Client: What is the target, and where does the binder sit?

Consultant: It is an ABM domain-containing protein from Mycoplasmopsis synoviae, possibly just one domain of it. The site lies mostly on its strands. All structures and binding effects here are model predictions, not experimental findings.

Client: The target sequence is: MIFIKATLYKVASEKIKGFIDYLYVFVKKSQMQELNLSFEYAITKKDQEVVSVLLVQRWTNKQAYEAFVTKEEFKKEFFTLKSFAKETSLVFEVTTAK

The starting binder, a nanobody, is: QVQLVESGGGLVQAGGSLRLSCAASGRTGNIFAMGWFRQAPGKERESVAAILTSGGGTHYADSVKGRFTISRDNSKNTVYLQMNSLKPEDTAVYYCAALAFLSRGSSRFQLYWGQGTQVTVSS

The predicted pose of the binder on its target:
Amino acid sequence: MIFIKATLYKVASEKIKGFIDYLYVFVKKSQMQELNLSFEYAITKKDQEVVSVLLVQRWTNKQAYEAFVTKEEFKKEFFTLKSFAKETSLVFEVTTAK
Amino acid sequence: QVQLVESGGGLVQAGGSLRLSCAASGRTGNIFAMGWFRQAPGKERESVAAILTSGGGTHYADSVKGRFTISRDNSKNTVYLQMNSLKPEDTAVYYCAALAFLSRGSSRFQLYWGQGTQVTVSS
Repeated sequence: MIFIKATLYKVASEKIKGFIDYLYVFVKKSQMQELNLSFEYAITKKDQEVVSVLLVQRWTNKQAYEAFVTKEEFKKEFFTLKSFAKETSLVFEVTTAK
Repeated sequence: QVQLVESGGGLVQAGGSLRLSCAASGRTGNIFAMGWFRQAPGKERESVAAILTSGGGTHYADSVKGRFTISRDNSKNTVYLQMNSLKPEDTAVYYCAALAFLSRGSSRFQLYWGQGTQVTVSS
């Protein structure tokens, strides 16, 4: 069952450059994980004070996701992303046959 | 390339129910998830519910679990939000959203928004 997770980061406009610079490298590292199907982001809303960035990740199964997020390197990277954001929220996490 | 049209908003008494609809049109073949966000005056837009177009997996914000139900019309790109036991705190503009891959075979995506529909819950 494919595991899909979408997380929304609301980032102050003055911090967005640093956030995206960091996220770019993190995305490349995450895409190199064998059981990763995709790891992508998009800016979904931008106003003068806040930029919203949606991160969508897809994994072969939930176990692959759990193994990924429990690695110390990636735990630290997710912690760092969260520290940039004024708000981090789960949009969805689900499993699907397809 | 995707258009989303919401309907079903309105004024309702606390404890009442409303059903929102969102029809997607245009290049809908690459949509992989649809859902609802809401924004109350002076607050940030927040996710409410989502549904995957394949497999029908759903997700709900904690604040609406057990009261709201997201569903899809069979194999169509229309989603519904059944809102029961409405509270004044549910007052917001509700936005339909769709996630679509940029092209067949791509993992890159775009988020599309509807224009929003007002839901007002009076006490």

Numbering is sequential along each chain. The first step is L102→V, at a CDR3 position with no steady target contact. Does it make a better binder?

Consultant: No, a far poorer one is predicted, with no reliable pose. Contacts don't explain this; perhaps leucine supports the loop's shape.

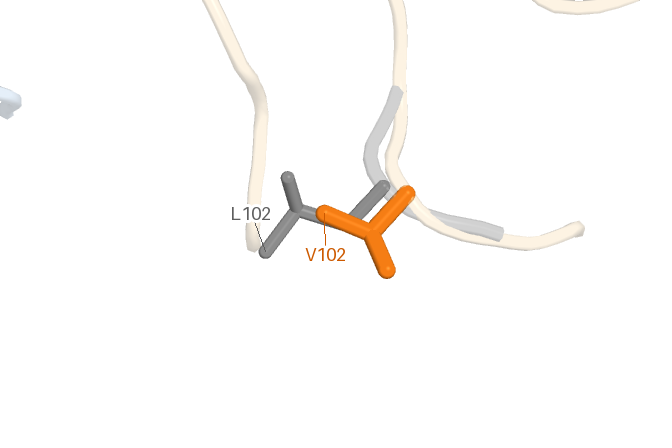
L102→V, with no target residue close enough to draw; close-ups show old side chains gray, new ones orange and target residues blue. In every panel, a dashed line is a polar contact in that particular model; the text follows the consensus of the predictions, so the two can differ.

Client: G57 in CDR2 grazes the target's V94 and T95. Is G57→N tolerated?

Consultant: No, predicted affinity falls sharply, and the pose becomes uncertain. Asparagine may be too large or polar beside that valine.

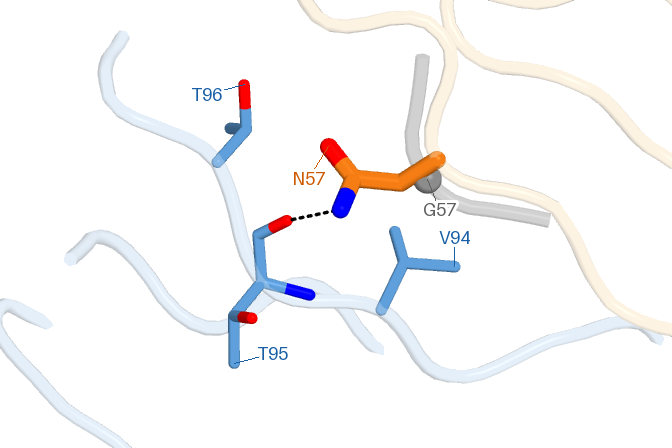
G57→N beside target V94, T95 and T96.

Client: Is A33→I/F101→Y harmful or helpful? A33 in CDR1 rests on the target's F92, and F101 in CDR3 brushes its R58.

Consultant: Very harmful in the model, which finds no convincing placement. Isoleucine might crowd F92, but this step cannot separate the changes.

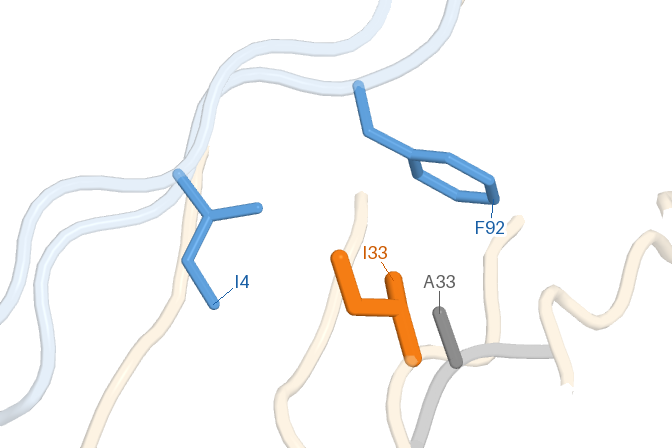
A33→I near target I4 and F92.

Client: Rate S54→A/F109→Y. The binder's S54 hydrogen-bonds with target T96 and K98; its F109 covers target E40, Y41, A42, L54 and V56.

Consultant: Most likely very harmful, with no dependable pose predicted. Removing serine's hydroxyl or burying tyrosine's could each be costly.

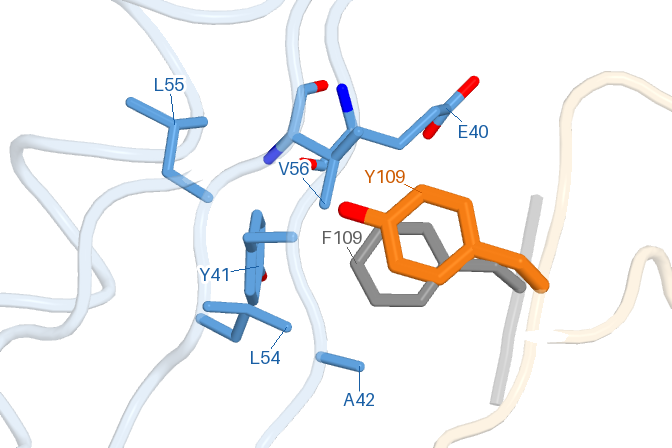
F109→Y with target E40, Y41, A42, L54 and V56.

Client: A50 and L99 both meet the target's F92, and L99 also its L54. Does A50→V/L99→R beat the parent, our best design so far?

Consultant: No, it is predicted to bind far worse and has no settled pose. Charge on a hydrophobic patch is a plausible cause, though valine might also crowd it.

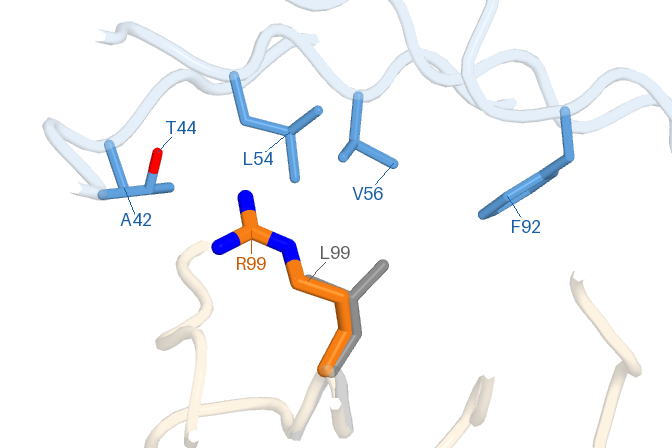
L99→R with target L54, V56 and F92.

Client: Is L99→N tolerated at that same patch?

Consultant: No, much of the expected affinity is lost, along with a credible pose. This change stands alone, suggesting that the target's L54 and F92 need a nonpolar partner.

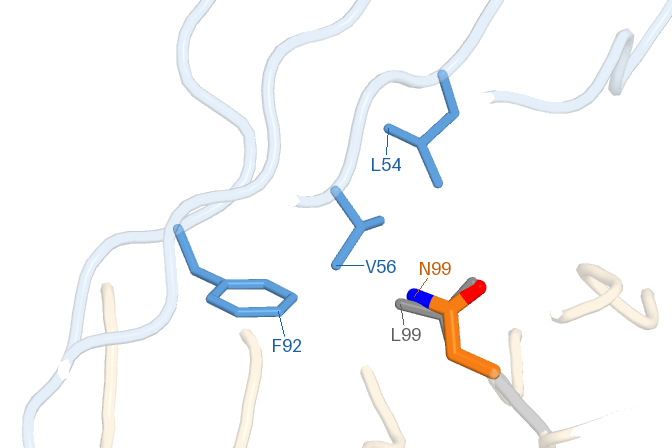
L99→N with target L54, V56 and F92.

Client: Does F101→Y alone, at that light contact with the target's R58, help or harm?

Consultant: It helps predicted binding, so Y101 enters the parent. Tyrosine still only brushes R58. Elsewhere, the binder's H59 gains a hydrogen bond to the target's V91 backbone, while its S54 loses the one to K98. The benefit may be indirect, and A33→I now looks responsible for the earlier paired loss.

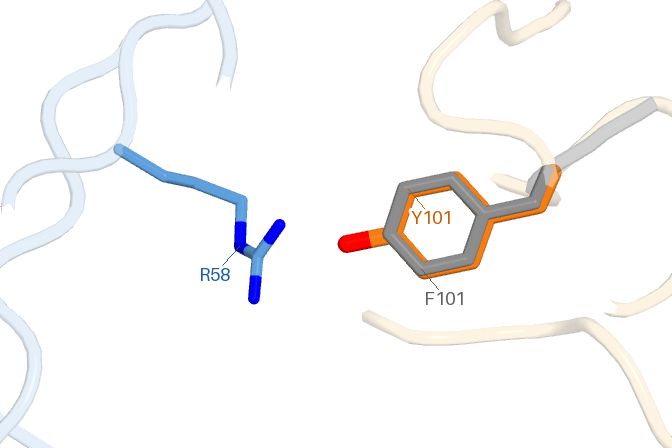
F101→Y beside target R58.

Client: How do you rate L99→A/F109→L? Both CDR3 residues lie on the target's L54, with L99 also on F92 and F109 spanning E40 to A42 and V56.

Consultant: Strongly harmful, the model suggests. A99 scarcely reaches F92, and L109 keeps only L54 and V56. The pose shifts, adding hydrogen bonds to the target's backbone but losing the framework's contacts with target K10. The smaller side chains probably leave the patch underfilled.

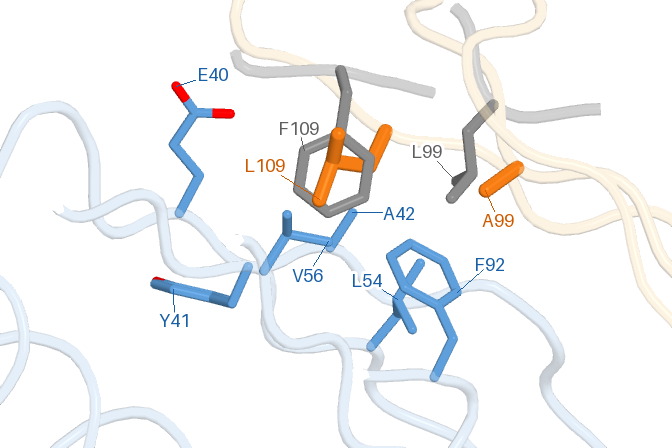
L99→A/F109→L with target E40, Y41, A42, L54, V56 and F92.

Client: L52 in CDR2 sits against the target's F92, V94 and T96. Is L52→Y an improvement?

Consultant: No, predicted binding is far weaker, without a clear pose. A rigid ring probably fits this space poorly.

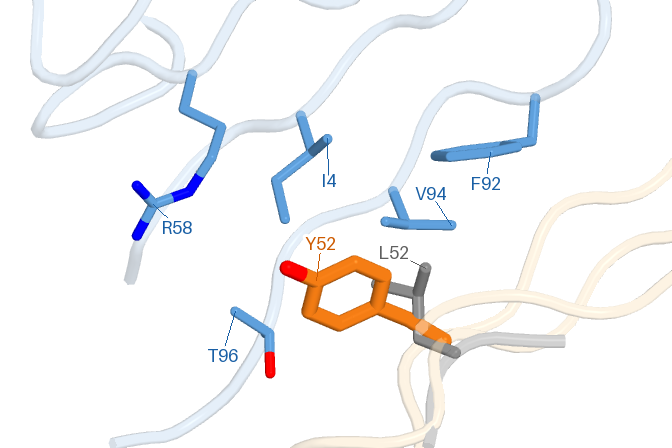
L52→Y with target I4, R58, F92, V94 and T96.

Client: Can affinity withstand L52→V/F109→L, changing that residue and the ring over the target's A42 and V56?

Consultant: No, the computed loss is large, and no trustworthy pose emerges. Both changes may remove useful packing; their shares are unknown.

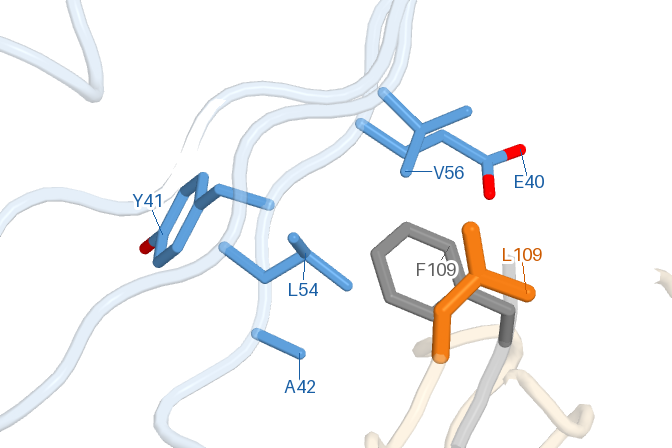
F109→L with target E40, Y41, A42, L54 and V56.

Client: In the parent, F32 of CDR1 only skims the target's V56. Is F32→L helpful or harmful?

Consultant: Markedly harmful by prediction, leaving the placement unresolved. So light a contact doesn't explain that; the ring may brace the binder's own loops.

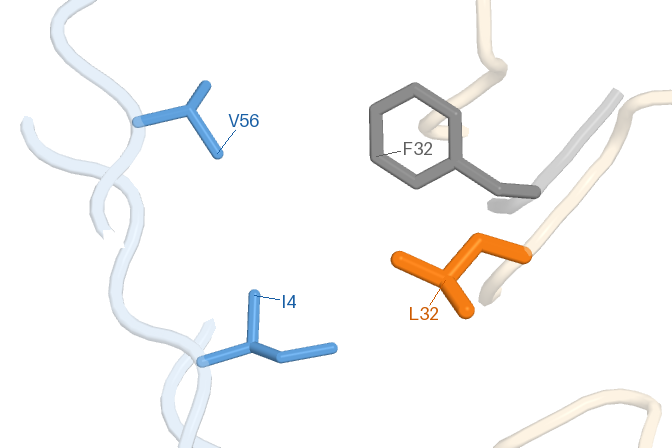
F32→L near target I4 and V56.

Client: Rate F32→M/S107→P, which also replaces a CDR3 serine hydrogen-bonded to the target's E40.

Consultant: Probably very damaging, as the model cannot place it reliably. Proline cannot donate that bond and restricts the backbone, but losing the F32 ring could suffice.

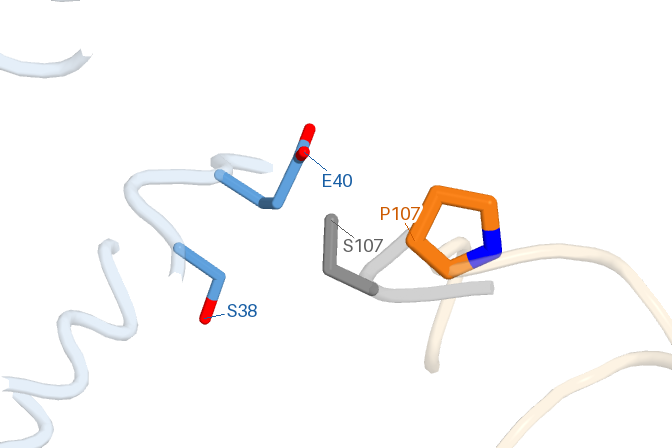
S107→P near target S38 and E40.

Client: Y101 lightly meets the target's R58, and L111 leans on its T44. Does Y101→H/L111→G bind better?

Consultant: No, far worse in the prediction, with the pose in doubt. Glycine offers T44 no side chain and may loosen CDR3, though histidine could contribute too.

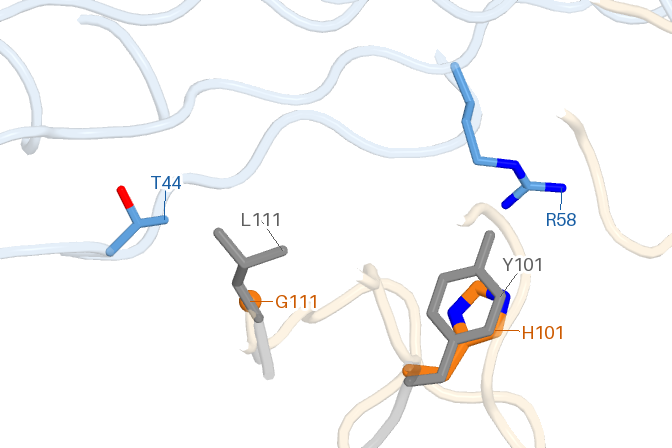
Y101→H/L111→G with target T44 and R58.

Client: Is F109→L/L111→M tolerated, where these residues cover the target's E40 to A42, T44, L54 and V56?

Consultant: No, modelled affinity drops steeply. M111 still meets T44, but L109 loses the target's A42 and L54. Framework contacts with target K10 disappear, and hydrogen bonds to the target's backbone rearrange. Every variant with L109 fares badly, which implicates it without isolating it.

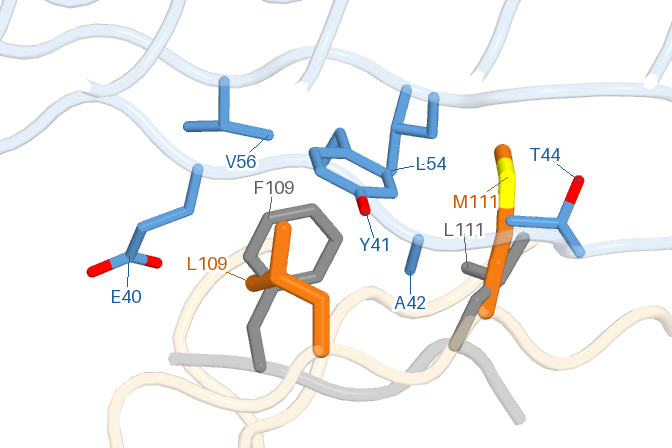
F109→L/L111→M with target E40, Y41, A42, T44, L54 and V56.

Client: G57 grazes the target's V94, and Y101 its R58. Does G57→A/Y101→F help or harm?

Consultant: Neither; it is predicted to be roughly neutral, so the parent stays. A57 nestles against V94, while F101 has no steady contact. The new methyl may offset giving up tyrosine.

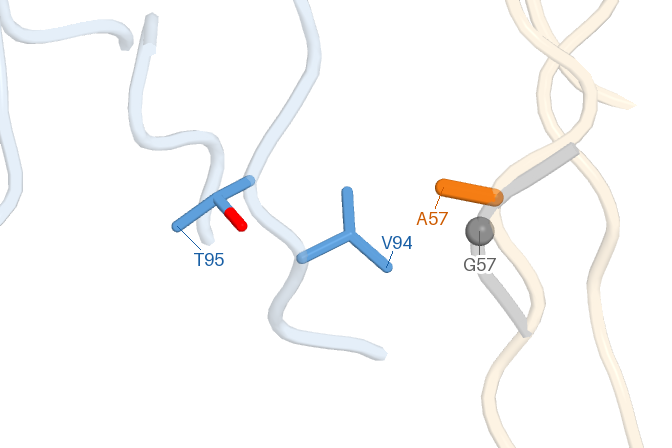
G57→A beside target V94 and T95.

Client: How does L52→M/G57→A rate? Both positions border the target's V94, with L52 also on F92 and T96.

Consultant: Beneficial, most likely, according to the model, and both changes are kept. M52 holds F92 and V94 but leaves T96, while A57 packs against V94. Flexible methionine may fit where tyrosine seemingly cannot, and alanine adds nonpolar contact without asparagine's bulk. Neither earns the credit alone.

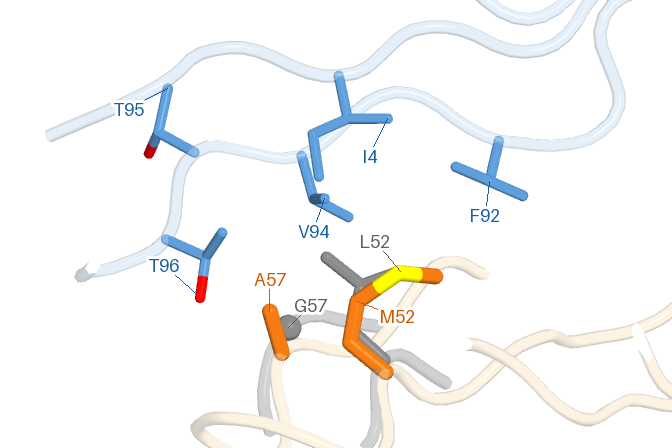
L52→M/G57→A with target I4, F92, V94, T95 and T96.

Client: Which design is best overall?

Consultant: The one carrying L52→M/G57→A/F101→Y, with a confidently modelled interface and far better predicted binding than the start: QVQLVESGGGLVQAGGSLRLSCAASGRTGNIFAMGWFRQAPGKERESVAAIMTSGGATHYADSVKGRFTISRDNSKNTVYLQMNSLKPEDTAVYYCAALAYLSRGSSRFQLYWGQGTQVTVSS

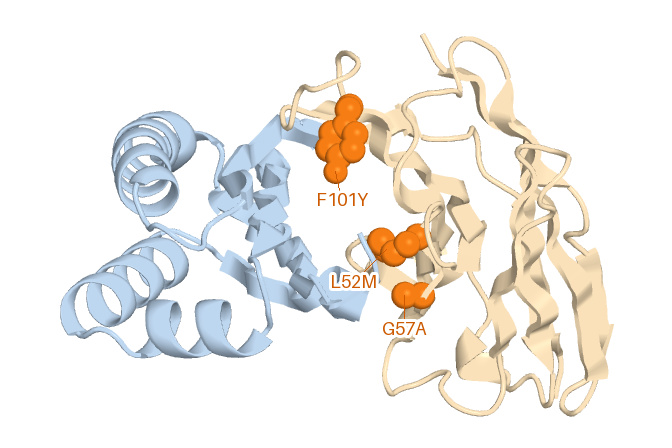
The final complex, target pale blue and binder pale orange, with side chains that differ from the start as orange spheres.

Client: What does this target want from a binder?

Consultant: The predictions favor closely fitted nonpolar side chains on its strands: the binder's L99 on target L54 and F92, F109 across E40 to A42, L54 and V56, and M52 with A57 around V94. Binder A50 on F92, F37 on V91 and L111 on T44 complete the packing.

Hydrogen bonds in the best model join binder S47, H59 and W113 to the target's backbone, S107 to target E40, and the backbones of binder R45 and S54 to target K10 and T96. Most of these go untested individually.

The predictions also favor tyrosine at binder position 101, and keeping F32 and L102 despite their scant contact. They argue against polar residues at 99, asparagine at 57 and tyrosine at 52, and, less certainly because the changes come in pairs, against enlarging A33 or replacing F109.